# Shaping a minibinder against a winged helix-turn-helix regulator

The target, a winged helix-turn-helix transcriptional regulator from Acidobacteriota (possibly one domain of it): MAKRRIDGGARLGALVEAAKGLAHPARLRLLGMLATGELCVCQMTAVIGLAPSTVSRHLSVLARGGLVAERKEGKLVFYRLNEEGIAADLLAALVGELATDATAKADRAEIVRLRRIPVATLCAADLDLVAIGVRRPSAAPRPTAGA

The starting design, a 94-residue minibinder: SLLHAGDKIDFEKFKFLMHRILRAYLKWLRENGEDDEEDMDEEEAEEEDDRIAEILILYLRRFFYKAAKKNKGSKTITAKQFLSIVELFMRDPN

Co-folded model of the target and the binder:
């Protein structure tokens, strides 16, 4: 079987891995938050309403897909969008749909509020941020942790 | 058969044909890849593959319209152009 030539376009395997990262509503929400700039895992956890381990797993899937880059600073783990490459090109194809989504807008507003809190203080809090009034309750039930 | 020589393929037909091809490829990758998602049942895996295929088709949209441009504003591509896009992105896995 003869091999096909690649004309310098994106490799399908790399595209598939990026698309796997994009193929989940929670991961799209995380990417929408990260469009505002680099964030700590705890900041995203506070907004999304999922268990911290679930958020970390989603971020790992996004990193494997080339959509985000991890940076550690002591005990704090930060993520930022990759802005170049095939994964960024794929994400750009979805930007229009994300920009008009009401949940995405609400997530960004909550992130703006949370950025006023020093990250070390927020990440040291071992509390339900909805219960203490730092985050507004969502309109829909949150997924149960540990499902 | 859904594709004949001489067919003019608009973007809706392109999506339909590519969706079938990509779903078959994604299933093959899942069955032959080293990423083990043993926790996902078959229905969940099929739903994920469907979403992945839809996302990939959005990326491939630009290749469709780039090819269609060569046909003097028809917003369609030929079967040969379609197969060239498939060949470019559907390399033999091994």
């Amino acid at each position: 079987m003869a091999k096909r030539r690649i004309d310098g376009g994106a490799r399908l395997g790399a595209l598939v891995e990026a698309a796997k990262g994009l193929a989940h509503p929670a991961r799209l929400r995380l990417l929408g938050m990260l469009a505002t700039g680099e964030l700590c895992v705890c900041q995203m956890t506070a907004v999304i309403g999922l268990a911290p381990s679930t958020v970390s797993r989603h971020l790992s899937v996004l990193a494997r897909g080339g959509l985000v880059a991890e940076r550690k600073e002591g005990k704090l783990v930060f993520y930022r969008l990759n802005e170049e490459g095939i994964a960024a090109d794929l994400l750009a194809a979805l930007v229009g749909e994300l920009a008009t989504d009401a949940t995405a807008k609400a997530d960004r507003a909550e992130i703006v509020r949370l950025r006023r809190i020093p990250v070390a203080t927020l990440c040291a809090a071992d509390l339900d941020l909805v219960a203490i009034g730092v985050r507004r309750p969502s309109a829909a039930p949150r997924p149960t942790a540990g499902a | 058969s859904l594709l004949h020589a001489g067919d003019k393929i608009d973007f809706e037909k392109f999506k339909f044909l590519m969706h079938r091809i990509l779903r078959a490829y994604l299933k093959w990758l899942r069955e032959n890849g080293e990423d083990d998602e043993e926790d996902m049942d078959e229905e969940e895996a099929e739903e994920e593959d469907d979403r992945i295929a839809e996302i990939l088709i959005l990326y491939l949209r630009r290749f469709f319209y780039k090819a269609a441009k060569k046909n003097k504003g028809s917003k369609t591509i030929t079967a040969k152009q379609f197969l060239s896009i498939v060949e470019l992105f559907m390399r033999d896995p091994n």

The starting site was largely hydrophobic. From the binder's helix 1, Y25 rested on target L12, and L26 and L29 on target V16. From helix 2, I52, I55, L56 and Y59 covered target L15, A19, K20, L22, A23, D89 and L90, while R51 hydrogen-bonded to the backbone of target A23. From helix 3, F89 met target L15 and M90 met target L12.

Every structure and outcome here was computed, and none was measured. Each variant was made from the best design so far, called the parent, and compared with it. Substitutions always refer to the binder.

## Y59K and E87A

I'd call Y59K with E87A a predicted loser for binding. Y59 had lain against target L15, D89 and L90, whereas E87 in helix 3 had no stable contact. The variant could not be placed reliably on the target. Losing the aromatic ring was the likelier cause, though neither substitution was tried alone.

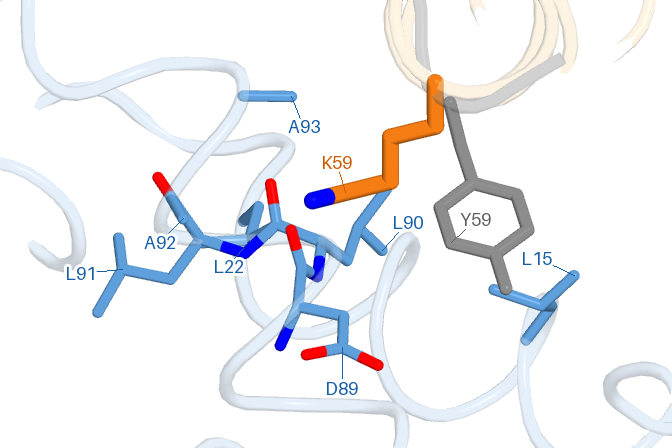
Y59K overlaid on the parent's pose near target L15, D89 and L90, with the old side chain gray, the new one orange and target residues blue. Throughout, dashed lines are the polar contacts of just the one model drawn; only those that persist from model to model count as bonds in the text.

## L26D and I55L

With L26D and I55L, the target was predicted to be held more weakly. L26 had covered target V16, and I55 had sat among target A19, L22, A23 and L90. No dependable pose emerged. Either a charge against valine or the altered branching at position 55 could have been responsible.

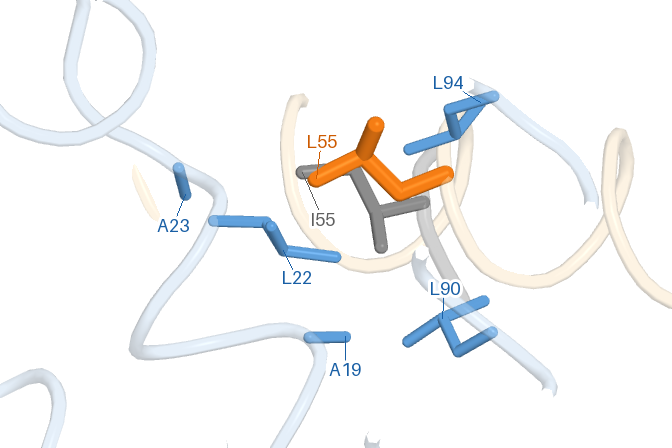
I55L beside target A19, L22, A23, L90 and L94.

## E48T, L58D and D92L

The variant with E48T, L58D and D92L came out behind the parent in the prediction. In helix 2, E48 had grazed target K20, and L58 had grazed target A93, L94 and E97. Loop residue D92 had no lasting contact. The variant's placement was uncertain, perhaps because D58 brought a negative charge near nonpolar residues and a glutamate.

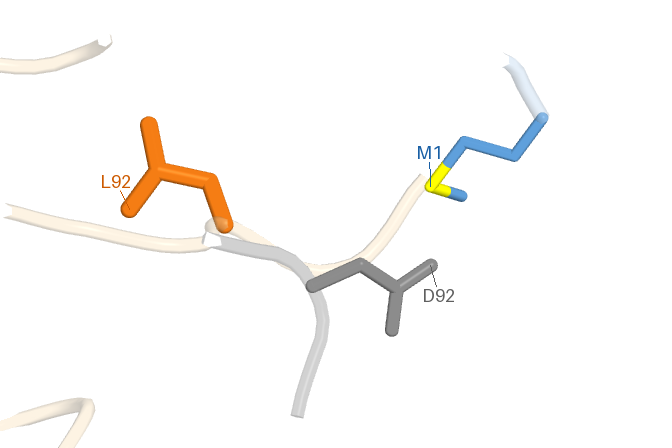
D92L overlaid on the parent's pose, with target M1.

## F89I

I'd call F89I about neutral for predicted binding. The ring's contact with target L15 gave way to a backbone hydrogen bond with target L12. The pose shifted, letting Y59 hydrogen-bond to target R11 and P93 reach target A10. These gains may have offset the lost ring, and the parent was retained.

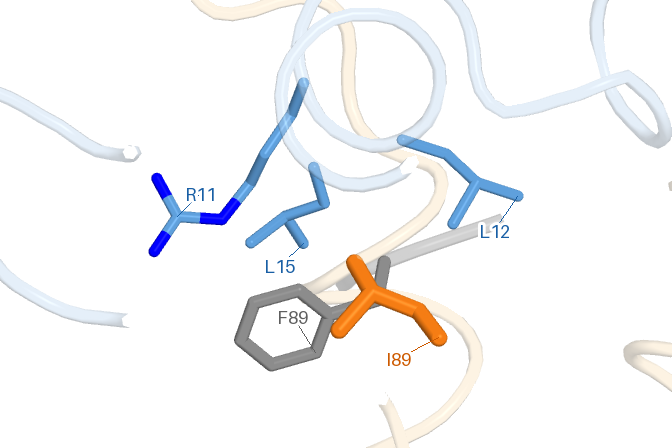
F89I near target R11, L12 and L15, with the old binder overlaid on the new pose.

## I55V

Adopting I55V was expected to loosen the hold on the target. Valine is isoleucine minus one carbon, yet the model no longer settled on a trustworthy pose. The inference was that the hollow formed by target A19, L22, A23 and L90 needed isoleucine's full reach.

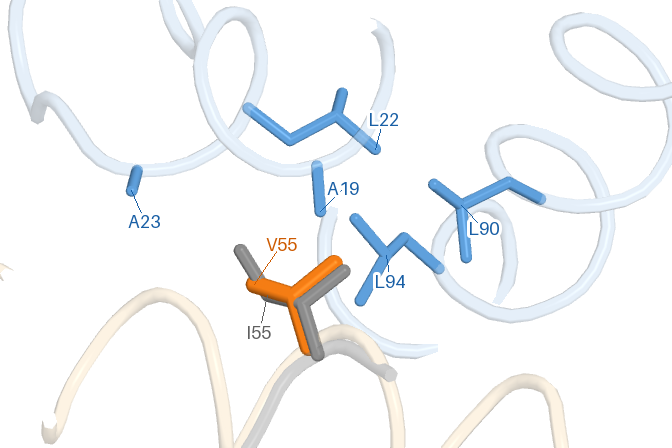
I55V among target A19, L22, A23, L90 and L94.

## I52Y

The prediction put I52Y behind the parent. I52 had rested on target A19 and K20, and with tyrosine the binding geometry became uncertain. A large, rigid ring probably fitted poorly this close to the target helix.

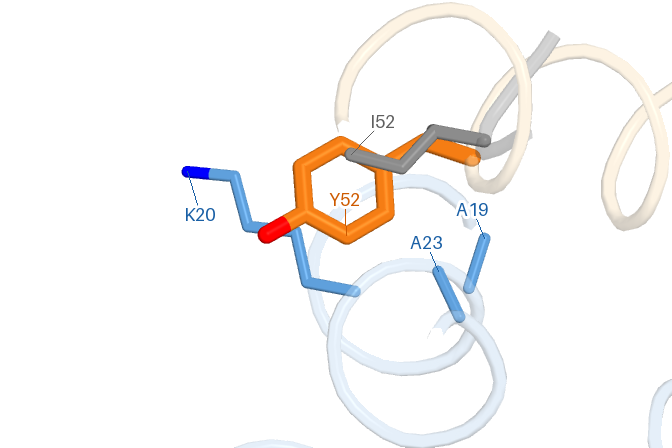
I52Y overlaid on the parent's pose beside target A19, K20 and A23.

## Y25W, I52T and E87W

Together, Y25W, I52T and E87W were a predicted loser. They enlarged the ring on target L12, put a small polar residue against target A19 and K20, and added bulk at a position without steady contact. No credible pose resulted, and the blame could not be apportioned.

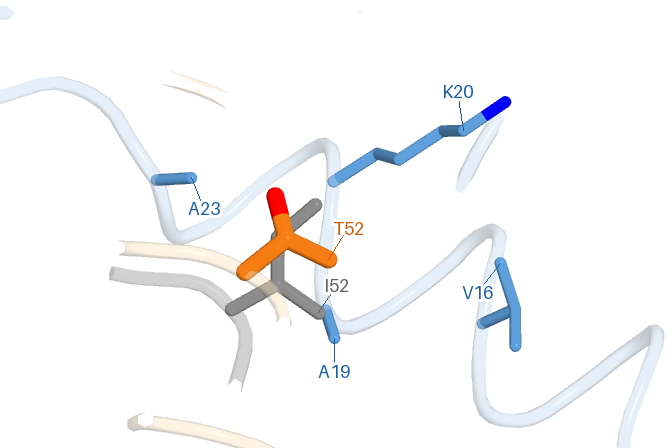
I52T beside target V16, A19, K20 and A23.

## L26V, L29F and Y59I

With L26V, L29F and Y59I, the modelled grip was weaker. Both leucines over target V16 were reshaped, and the ring over target L15, D89 and L90 was removed. The variant could not be positioned with confidence. All the new residues were hydrophobic, suggesting that shape mattered as well as greasiness.

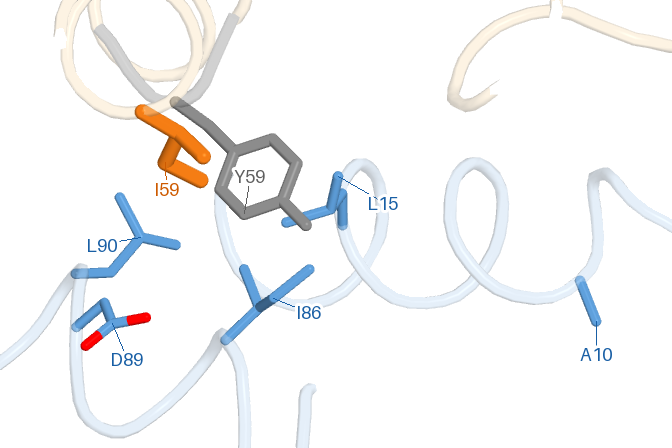
Y59I near target A10, L15, I86, D89 and L90.

## L83D

L83D was predicted to finish ahead of the parent, and it was carried forward. The pose shifted, but neither leucine nor aspartate at this helix 3 position touched the target consistently. The contacts did not explain the gain.

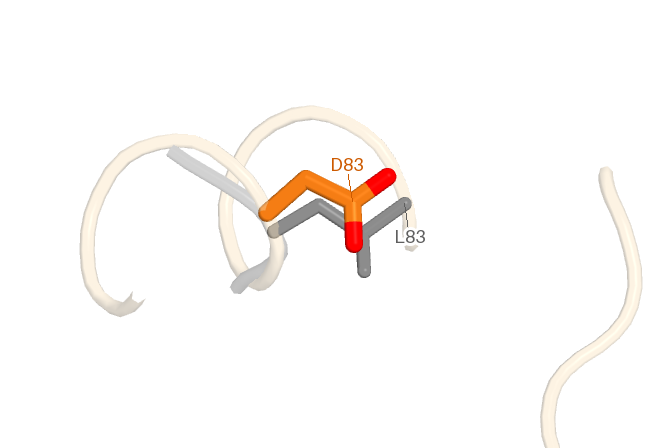
L83D, with no target residue near enough to be drawn.

## L58I and M90N

I'd call L58I with M90N a predicted winner, and this variant became the parent. Where L58 had only brushed target A93 and L94, I58 settled on L94. M90 had lain on target L12, whereas N90 contacted target I6 and D7 and hydrogen-bonded to the backbone of target R5 and D7.

The pose moved again, bringing L3 against target R4, and I21 against target R4 and I6. Asparagine's amide can both donate and accept hydrogen bonds, which suits the exposed backbone of the target's N-terminal loop. That plausibly helped, although the two substitutions were never separated.

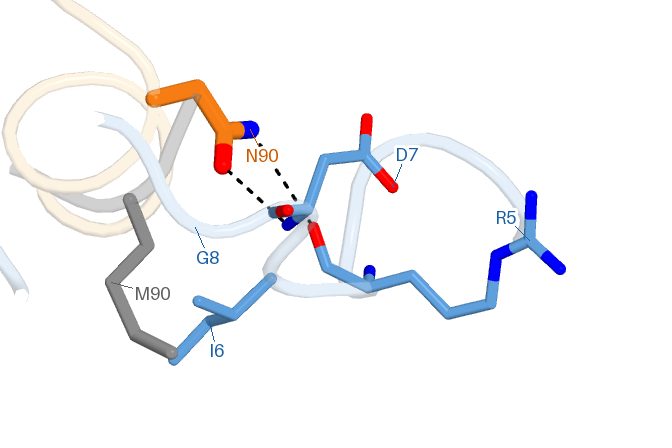
M90N beside target R5, I6, D7 and G8, with the old binder overlaid on the new pose.

## L56F

With L56F, the target was predicted to be held far more weakly. L56 had contacted target L15 and A19, while F56 contacted target L12, L15 and V16. Elsewhere, I21 gained target R5, but F89 lost its backbone hydrogen bond to target G9. The ring may have crowded the helical interface and disturbed the neighboring loop, so new contacts were no guarantee of improvement.

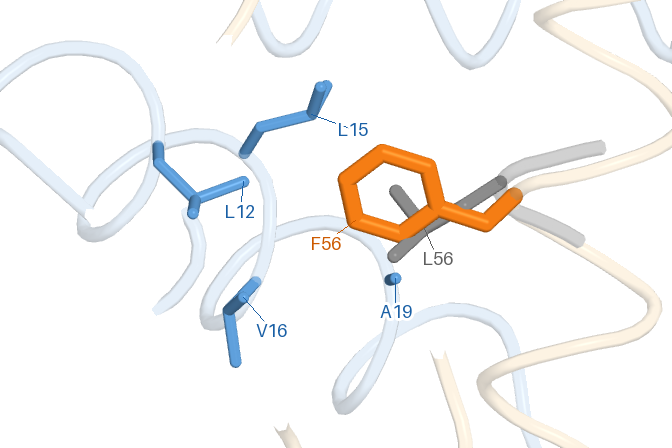
L56F among target L12, L15, V16 and A19.

## Y25L, D83E and D92R

The variant with Y25L, D83E and D92R fell far behind the parent in the prediction. In the parent, Y25 lay on target I6, G8 and L12, D83 by now formed a salt bridge with target R4, and D92 hydrogen-bonded to the backbone of target A10.

Neither L25 nor E83 kept a steady contact, and R92 only skimmed target R5. As the pose shifted, L3 and I21 also lost their contacts with the target's N-terminal loop. Releasing that loop probably caused the decline, though no single substitution could be blamed.

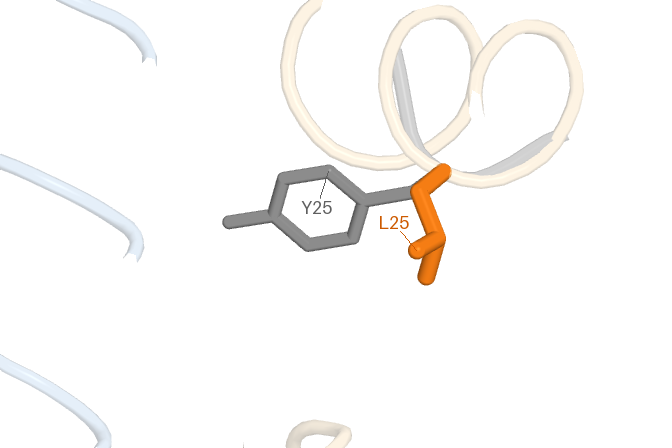
Y25L, with the old binder overlaid on the new pose and no target residue near enough to be drawn.

## L56W and Y59H

L56W with Y59H was a predicted loser by a wide margin. L56 had fitted against target L15 and A19, and Y59 had covered target L15, D89 and L90 while hydrogen-bonding to target R11. No reliable pose remained. Tryptophan may have crowded the site as phenylalanine seemed to, but the shorter, more polar histidine could also have contributed.

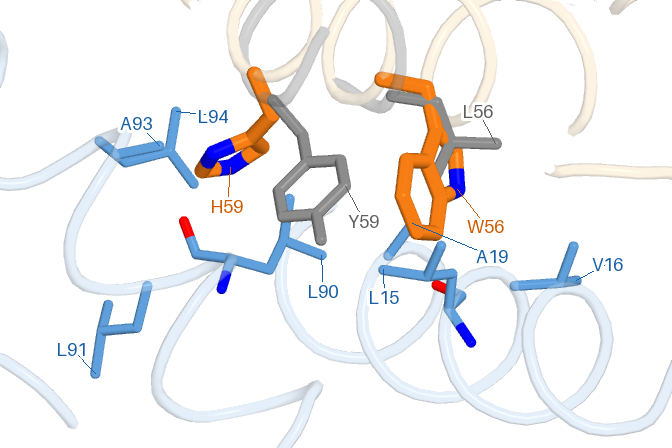
Y59H and L56W overlaid on the parent's pose near target L15, V16, A19 and L90.

## I21L

Adopting I21L was expected to tighten the hold, and it was kept. This helix 1 residue contacted target R4 and I6 both before and after. Meanwhile, Y25 gained target D7, and N90 added a hydrogen bond to the backbone of target G8. Leucine's different branching may have let the loop seat more closely.

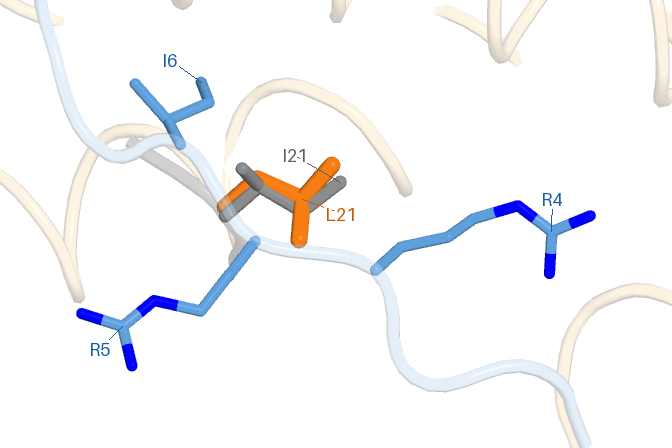
I21L beside target R4, R5 and I6.

## E48F, I52L and R91S

The variant with E48F, I52L and R91S was predicted to come out ahead, and it replaced the parent. F48 lay against target K20, which glutamate had only grazed, and L52 preserved the contacts with target A19 and K20. Loop residue S91 lightly touched target G9, A10 and R11, where arginine had made no stable contact. L56 also reached target L12, and L88 gained a backbone hydrogen bond to target R11.

An aromatic ring suits lysine's long hydrocarbon stem, and dropping R91 may have eased repulsion from the arginine-rich target segment. No variant isolated either effect.

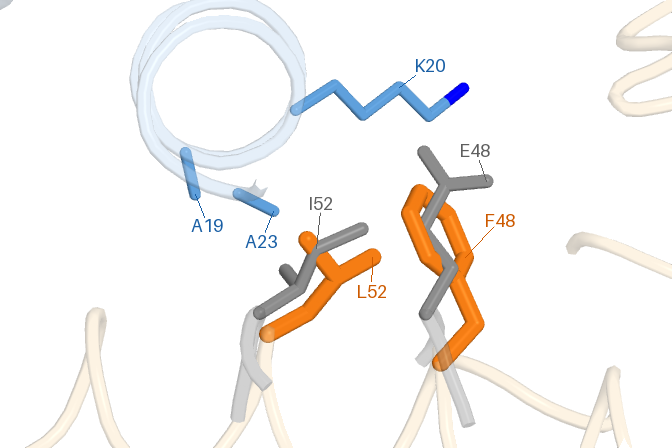
I52L and E48F beside target A19, K20 and A23.

## L3I

I'd call L3I roughly neutral for predicted binding, and it was not kept. Both side chains at this loop position rested on target R4, so the contact appeared indifferent to branching.

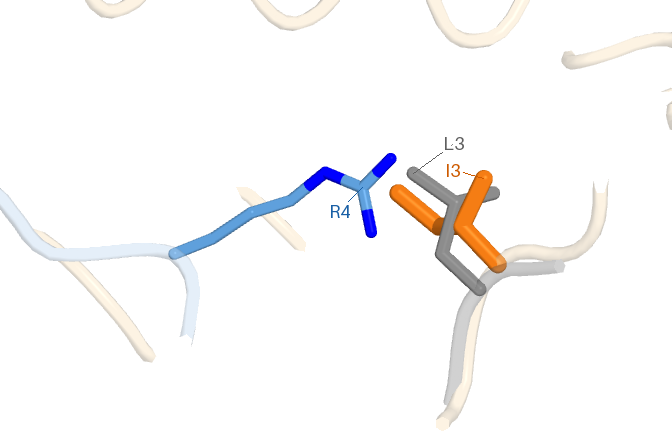
L3I beside target R4.

## I58K, F89Y and N90K

With I58K, F89Y and N90K, the predicted hold was far weaker. I58 had covered target A93 and L94. F89 had contacted target I6, L12 and L15 and made a backbone hydrogen bond to target G9, while N90 had bonded to the backbone of target R5, D7 and G8. The variant found no convincing pose. Added polarity at hydrophobic contacts and the loss of the amide were both plausible causes.

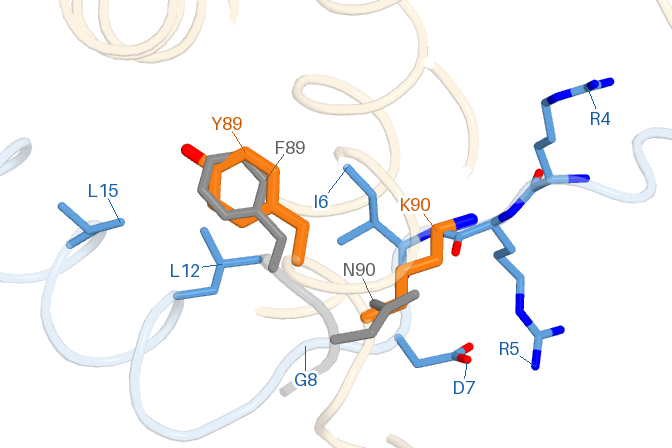
F89Y and N90K overlaid on the parent's pose near target R4 to G8, L12 and L15.

## The final design

The best design carried I21L, E48F, I52L, L58I, D83 from L83D, M90N and R91S. It was predicted to bind far better than the start, with a confidently modelled interface.

Its sequence: SLLHAGDKIDFEKFKFLMHRLLRAYLKWLRENGEDDEEDMDEEEAEEFDDRLAEILIIYLRRFFYKAAKKNKGSKTITAKQFDSIVELFNSDPN

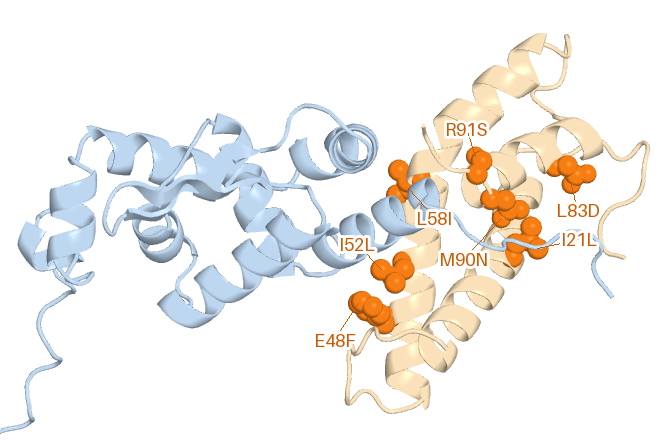
The final complex, with the target pale blue, the binder pale orange and side chains that differ from the start as orange spheres.

## What this target wanted

On the target's helical face, the predictions favored closely fitted aliphatic residues: L26 on target V16, L52 on target A19 and K20, I55 in the hollow by target L22 and L90, L56 on target L15 and A19, and I58 on target A93 and L94. Rings were accommodated at Y25, F48, Y59 and F89, while R51 bonded to the backbone of target A23.

They also favored holding the target's N-terminal loop, with L21 and Y25 against target I6, D83 paired with target R4, and N90 bonding to the loop's backbone.

The clearest things to avoid were aromatic bulk at binder positions 52 and 56 and a shorter side chain at 55. Charge at 26 or 58, replacement of Y25 or Y59, and lysine at 90 were also disfavored, though only in combination with other substitutions.